The site considered here, on a DUF3617 family protein from Hansschlegelia, poses a problem of mixed chemistry. Its strands and loops place hydrophobic side chains among acidic and basic ones, so a binder must cover nonpolar surface while accommodating charges of both signs. The candidate is an 89-residue minibinder. All structures and effects described below come from computation, and none is measured.

Target sequence: MTAGFLRASLAAALGLALGCSPAWAENPFAGTWAPSCDPAPAKVVDNKLATLVFLDGAVKFSDFQCEILGWRKQGKRYRSELTCFKKGAEPVKRELAVRQIGEKLKVVVSEGAYAKILERCGN

Starting binder: QDAMVEEGNYIVFIFIDPKERSIETHGVPSARSRRELGGGLKSAHLVFDAKSSDPREIIREAAERLRRRGRLSEAERAILEALERLLAQ

A model of the two together, with the target as the first chain:
Amino acid sequence: MTAGFLRASLAAALGLALGCSPAWAENPFAGTWAPSCDPAPAKVVDNKLATLVFLDGAVKFSDFQCEILGWRKQGKRYRSELTCFKKGAEPVKRELAVRQIGEKLKVVVSEGAYAKILERCGN
Amino acid sequence: QDAMVEEGNYIVFIFIDPKERSIETHGVPSARSRRELGGGLKSAHLVFDAKSSDPREIIREAAERLRRRGRLSEAERAILEALERLLAQ
């Protein structure tokens, strides 16, 4: 066994990002979200697979972990570009759209990656 | 398991594979830090093989190897801090 065996790679920072678009660092959706916080027994597995977690600047769903690059708000709709990471794959760009529907969210990620209506579950 | 950890100016994405006895980590500048600091921060991508298939031991082995390297980039330090935080849970 070789101690200290590391494979390291550095990606250059992009450096040209400045757009005129406003971005909010704050994420009002932080927390765990699922189609149901108390699913029927027959739905428990599907509900777990559909669970989505927001952090302030990141979102996790399915086998993706994504950086939220910047929110734009139009009424009850929020949009952001994502850089999504998956084990063993090159990062991919996706578009996240969130719409508030009362206490629930409709969350859609582009290219068919995710689409669910969710309620907030405890922490 | 997988984890997302915010560390200073970075977000750290962590993928643990007990079957392969490996852990893959990405330290990327957060969108906030990129906006506030003008995009000069660099990312890091580290993959570690482990002797153990236990997720907690895989994290510990990776943190120890990274700690022993000495000089770390900011992104690599964020990865180390994220691993240490997971171990503290």

In the starting model, the binder's first strand lies against target residues 55 to 60. Its second strand hydrogen-bonds to the target's Gln65 and sets Phe13 and Phe15 against the target's Phe85, while the third strand and first helix add further contacts. Each mutant is compared with the baseline, the best design up to that point. Swaps are always in the binder, and residues numbered above 50 are the target's.

## Mutant 1: A3Y/G39Y

The A3Y/G39Y pair is predicted to diminish binding. Position 3, in the first strand, only grazes the target's Gln65 as either residue, and loop position 39 makes no lasting contact. The binder nevertheless shifts, gaining some packing but losing the backbone hydrogen bonds from Met4 to Gln65 and from Ala31 to Glu67. The tyrosines may act indirectly, through the binder's shape.

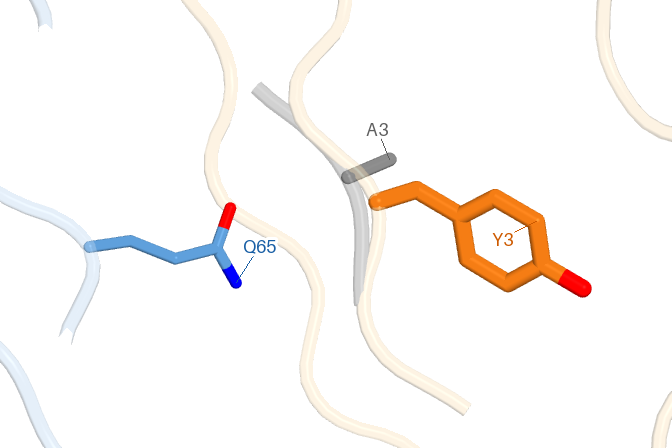
The A3Y swap near the target's Gln65, with the old side chain gray, the new one orange and target residues blue. Only one of the repeated predictions is pictured each time, with dashes for its possible hydrogen bonds; only those that persist from model to model count as bonds in the text.

## Mutant 2: I14L

On its own, I14L is predicted to boost binding. This second-strand residue meets the target's Gln65 through a backbone hydrogen bond, which both isomers make. The only contact change is the loss of Met4's backbone bond to Gln65, which does not explain the gain. Leu14 enters the baseline.

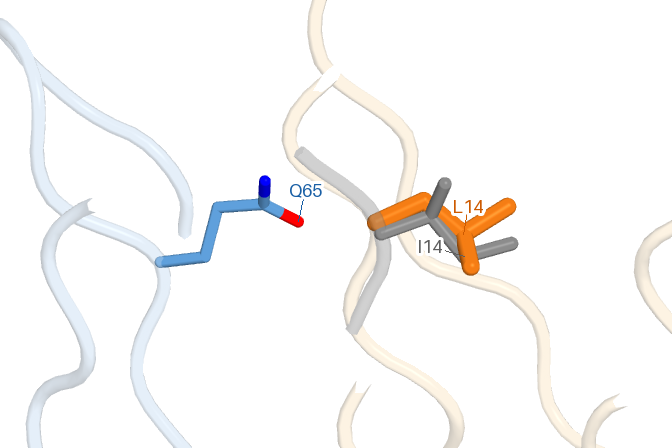
The I14L swap beside the target's Gln65.

## Mutant 3: F15S/H26F

With F15S/H26F, predicted binding diminishes sharply, and no reliable complex emerges. In the baseline, Phe15 of the second strand rests against the target's Gln65, Phe85, Lys86 and Lys87, and His26 of the third also touches Phe85. Serine is probably too small to cover that surface, although the larger ring at position 26 could also be responsible.

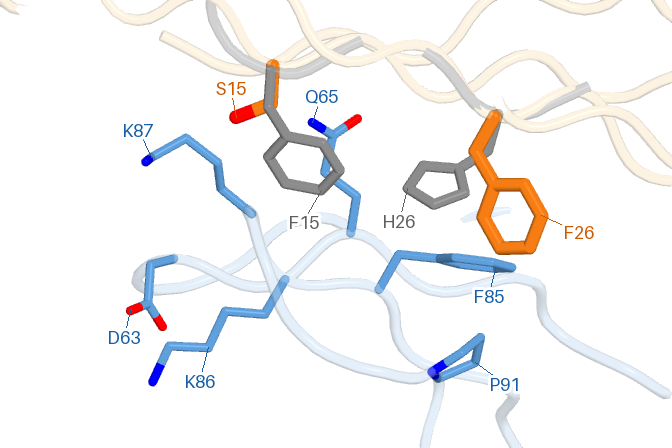
F15S/H26F laid onto the baseline pose, near the target's Gln65, Phe85, Lys86 and Lys87.

## Mutant 4: L14I/V28E

L14I/V28E is predicted to diminish binding greatly. Third-strand position 28 still touches the target's Phe85, but glutamate brings a negative charge close to Glu67, and the binder's Ala31 loses its backbone bond to that residue. Repulsion is a plausible cause, though undoing the earlier leucine swap may contribute.

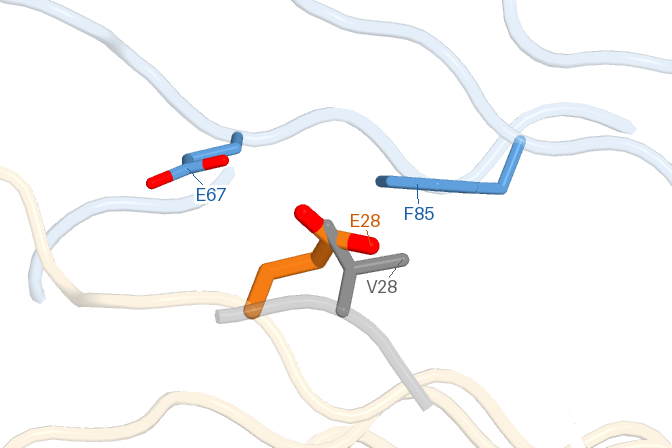
The V28E swap with the target's Glu67 and Phe85.

## Mutant 5: E24D

A large drop in predicted binding follows E24D. Glu24, in the third strand, lies against the target's Lys87 and hydrogen-bonds to the backbone of Gly88. Aspartate keeps the charge and the lysine contact but loses the bond, presumably because it is one methylene shorter. Farther away, the binder's Glu6 and Ile11 lose contacts with Gly57 and Ala58, respectively.

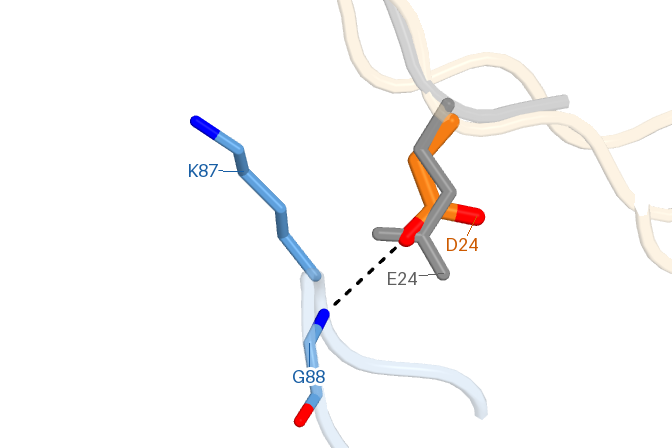
The E24D swap beside the target's Lys87 and Gly88.

## Mutant 6: V47I

The swap V47I is predicted to diminish binding substantially. Neither residue at this fourth-strand position contacts the target steadily, and the only loss is the packing of the binder's Met4 on Ala58. The extra carbon may disturb the binder's own packing, but the contacts do not account for so large an effect.

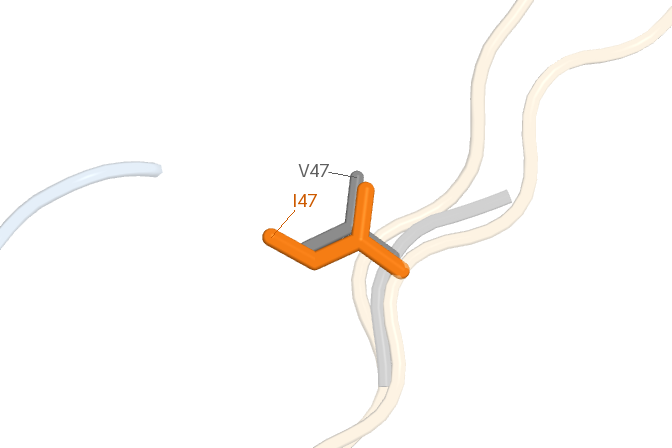
The V47I swap, with no target residue close enough to be drawn.

## Mutant 7: H26V/R34H

Combining H26V with R34H diminishes predicted binding severely and leaves the binder's placement uncertain. His26 normally touches the target's Phe85, and Arg34, in the first helix, forms a salt bridge with Glu67. Valine removes a flat ring, while histidine is shorter than arginine and mostly uncharged. The two effects cannot be separated here.

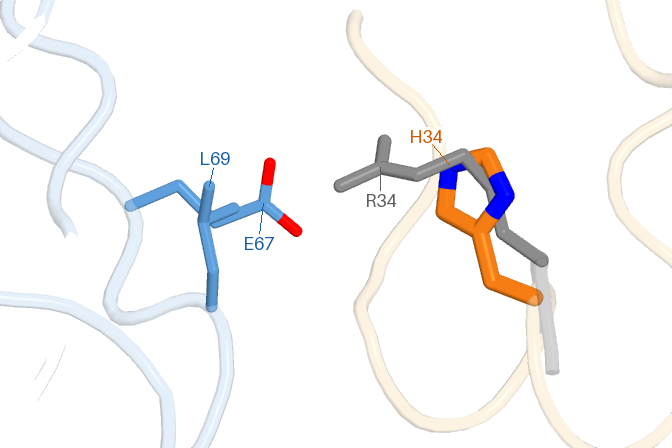
The R34H swap laid onto the baseline pose, near the target's Glu67 and Leu69.

## Mutant 8: F13I/F15L

For F13I/F15L, the prediction is strongly diminished binding, without a dependable pose. The two second-strand phenylalanines together cover the target's Gln65 to Glu67 and Phe85 to Lys87. Both replacements are hydrophobic, which suggests that the size or flatness of at least one ring matters beyond its nonpolar character.

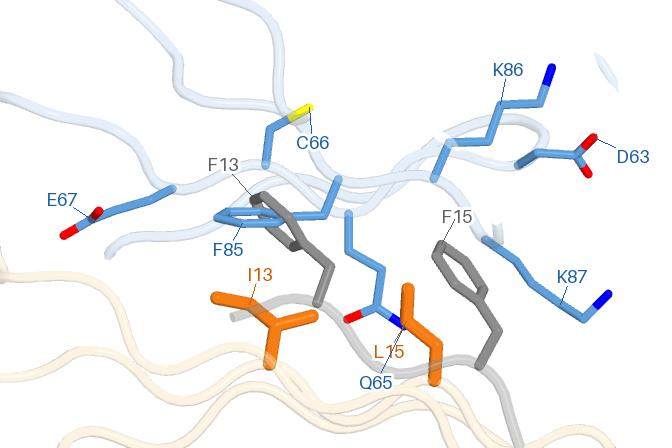
F13I/F15L with the target's Gln65, Cys66, Glu67, Phe85, Lys86 and Lys87.

## Mutant 9: F15M/A31E

F15M/A31E is predicted to diminish binding steeply, and the model finds no convincing arrangement. Methionine removes the ring that lies on the target's Phe85. Ala31, in the first helix, normally touches Leu69 and makes a backbone bond to Glu67, so glutamate there would bring bulk and like charge. Either swap could explain the loss.

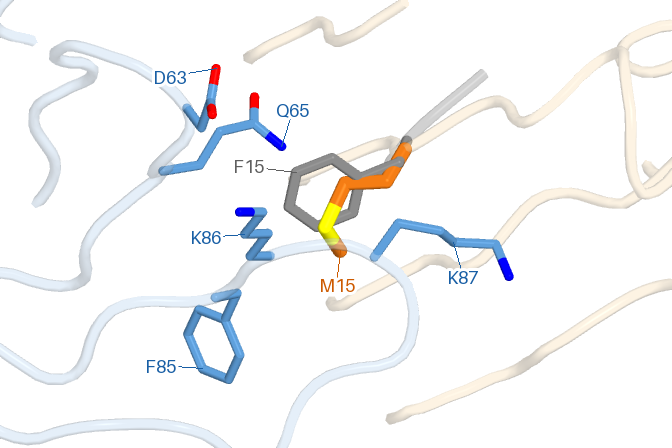
The F15M swap near the target's Gln65, Phe85, Lys86 and Lys87.

## Mutant 10: L14I/F15W

Predicted binding diminishes with L14I/F15W. Tryptophan retains the contacts of Phe15 with the target's Gln65, Phe85, Lys86 and Lys87, and position 14 keeps its backbone bond. A larger ring thus appears to fit. Because the mutant also reverses the favorable I14L swap, the decline cannot be assigned to tryptophan.

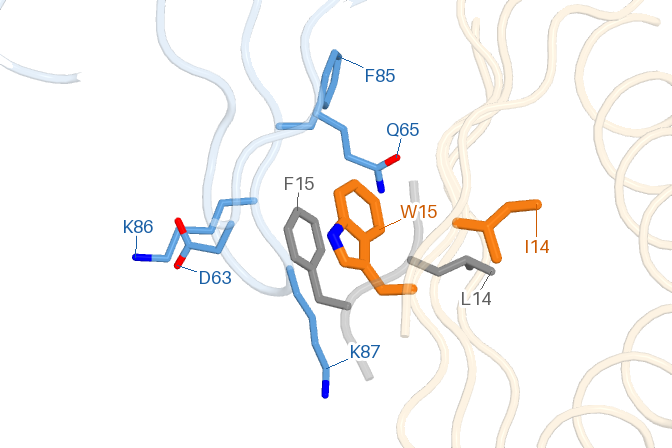
L14I/F15W beside the target's Gln65, Phe85, Lys86 and Lys87.

## Mutant 11: E7Y/D49R

Together, E7Y and D49R are predicted to boost binding. These positions, in the first and fourth strands, have no steady target contact before or after. Elsewhere, the binder's Glu6 gains packing on Asp56, and Phe13 on Ala58. Removing two negative charges might ease the approach to the site's acidic residues, but any effect seems indirect. Both swaps join the baseline.

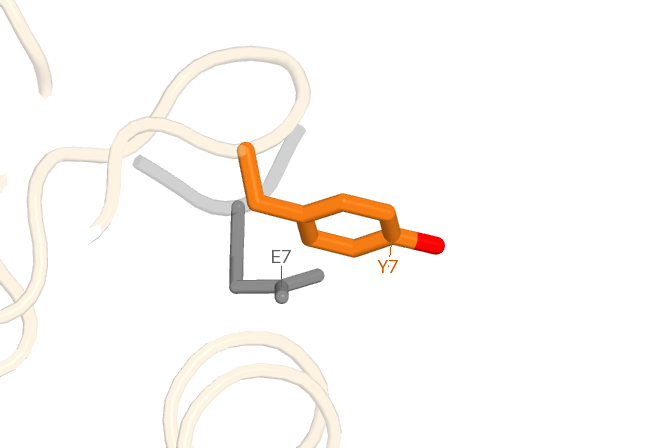
The E7Y swap, with no target residue near enough to be shown.

## Mutant 12: Q1A/E6L

Q1A/E6L is predicted to diminish binding. Position 1 merely brushes the target's Lys60 in either form. Glu6, also in the first strand, touches Leu55 and Asp56 and hydrogen-bonds to the backbone of Gly57, whereas leucine keeps only the Asp56 contact. Losing those interactions may cost more than is gained by removing the like charge beside Asp56.

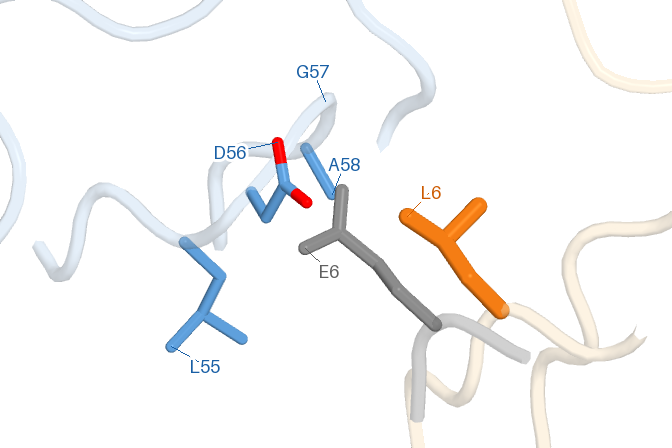
The E6L swap against the target's Leu55, Asp56, Gly57 and Ala58.

## Mutant 13: F13M

The single swap F13M greatly diminishes predicted binding. Methionine still reaches the target's Gln65, Glu67 and Phe85, but not Ala58 or Cys66. The binder shifts, and its Met4 and Glu6 lose packing as well. The broad, rigid ring therefore seems to hold the sheet in position in a way that a flexible chain cannot.

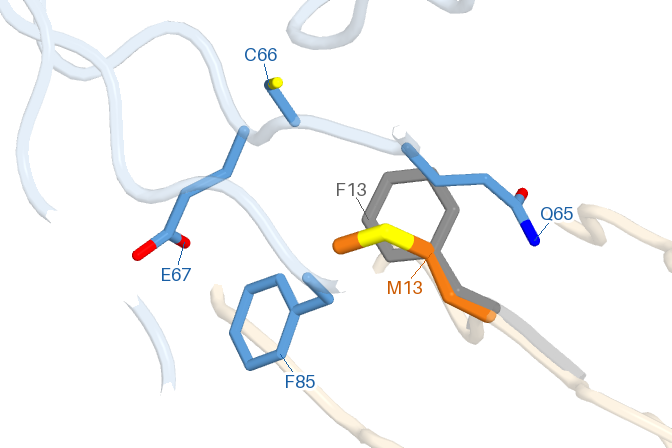
The F13M swap, with the old binder laid onto the new pose, near the target's Gln65, Cys66, Glu67 and Phe85.

## Mutant 14: L14I/R34D

A boost in binding is predicted for L14I/R34D. Position 14 keeps its backbone bond to the target's Gln65, while helix position 34 gives up its salt bridge with Glu67 and makes no lasting contact. The bridge is evidently dispensable in this setting, though the contacts do not explain the improvement and neither swap is isolated. Both are carried into the baseline.

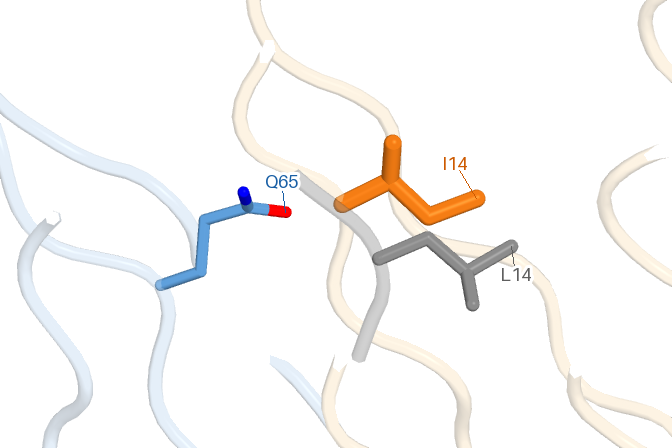
The L14I swap next to the target's Gln65.

## Mutant 15: M4R/F15Y

Under M4R/F15Y, predicted binding diminishes drastically and no pose is trustworthy. Met4, in the first strand, normally lies among the target's Leu55, Val59, Lys60 and Gln65, where arginine would put a positive charge near both nonpolar groups and a lysine. Tyrosine adds a hydroxyl to the ring at position 15, which could also be costly to bury.

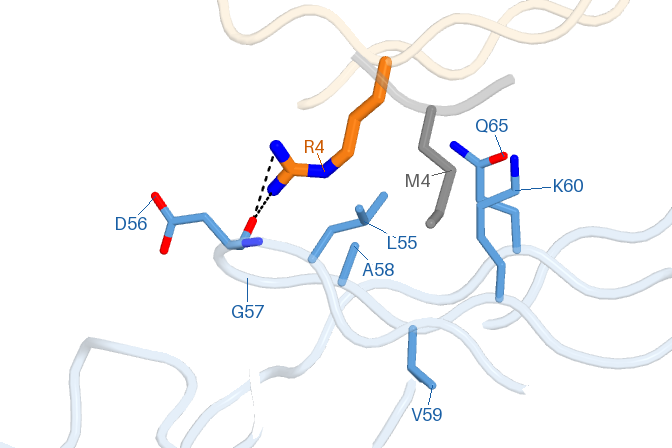
The M4R swap among the target's Leu55, Val59, Lys60 and Gln65.

## Mutant 16: E6I/V28S

E6I/V28S is predicted to diminish binding by a wide margin. Glu6 in this baseline hydrogen-bonds to the backbone at the target's Asp56 and Gly57, and isoleucine loses both bonds along with the Leu55 contact. Ser28 gains a hydrogen bond to Glu67 but leaves Phe85. That new bond apparently cannot offset the combined losses.

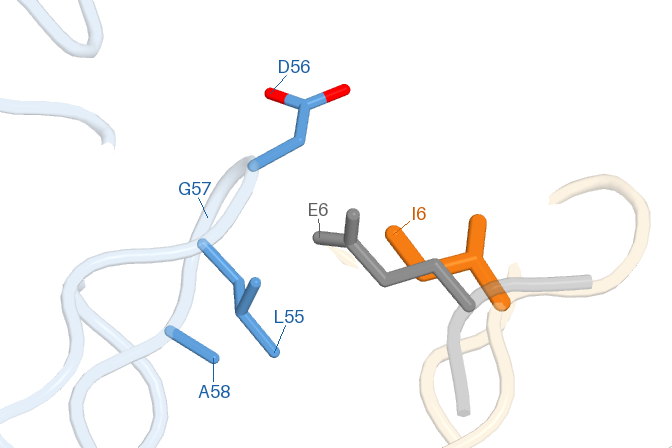
The E6I swap beside the target's Leu55, Asp56, Gly57 and Ala58.

## Mutant 17: E6Q/P29L

With E6Q/P29L, binding is predicted to diminish heavily. Glutamine has nearly the shape of glutamate, yet it only skims the target's Asp56 and makes neither backbone bond, which suggests that the loop prefers a carboxylate. Third-strand position 29 has marginal contact with Glu67 either way, but replacing proline could alter the binder's backbone.

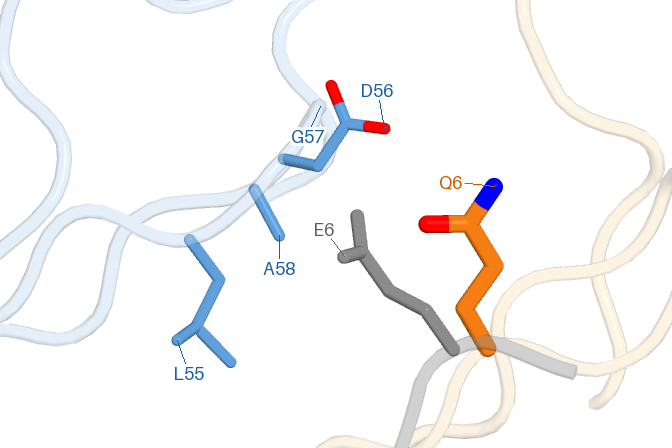
The E6Q swap near the target's Leu55, Asp56, Gly57 and Ala58.

## Requirements of the site

The best design is mutant 14, which is predicted to bind far better than the start and has a confidently modelled interface. It carries E7Y/R34D/D49R, with position 14 restored to isoleucine. None of the three new side chains contacts the target steadily.

Final binder: QDAMVEYGNYIVFIFIDPKERSIETHGVPSARSDRELGGGLKSAHLVFRAKSSDPREIIREAAERLRRRGRLSEAERAILEALERLLAQ

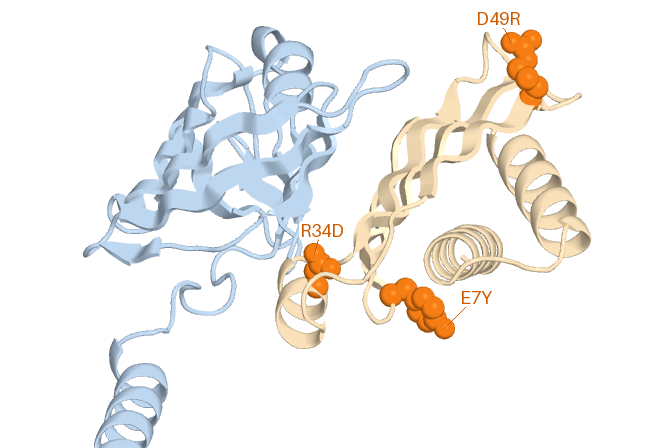
The final complex, with the target pale blue, the binder pale orange and the side chains that differ from the start as orange spheres.

The predictions favor an aromatic center on the binder's second strand. Phe13 spans the target's Ala58, Gln65 to Glu67 and Phe85, and methionine is a poor substitute. Phe15 covers Gln65 and Phe85 to Lys87, and only tryptophan among its replacements retains a clear pose, although all come with a second swap. Between them, either isoleucine or leucine supplies the backbone bond to Gln65.

On each flank, the models favor a glutamate that reaches the backbone of a target loop: Glu24 to Gly88, where aspartate falls short, and Glu6 to Asp56 and Gly57, despite the nearby like charge. The support for Glu6 comes only from paired swaps, as does that for nonpolar Met4 near Leu55 and Val59, His26 and Val28 on Phe85, and small Ala31 by Leu69. The binder's Ile11 on Ala58 and the salt bridge from its Asp17 to Lys87 persist but are untested.

A salt bridge from position 34 to Glu67 appears unnecessary. The predictions argue against removing the central rings, shortening or neutralizing the flanking glutamates, placing acids at positions 28 or 31 beside Glu67, and assuming that a conservative swap away from the interface, such as V47I, is harmless.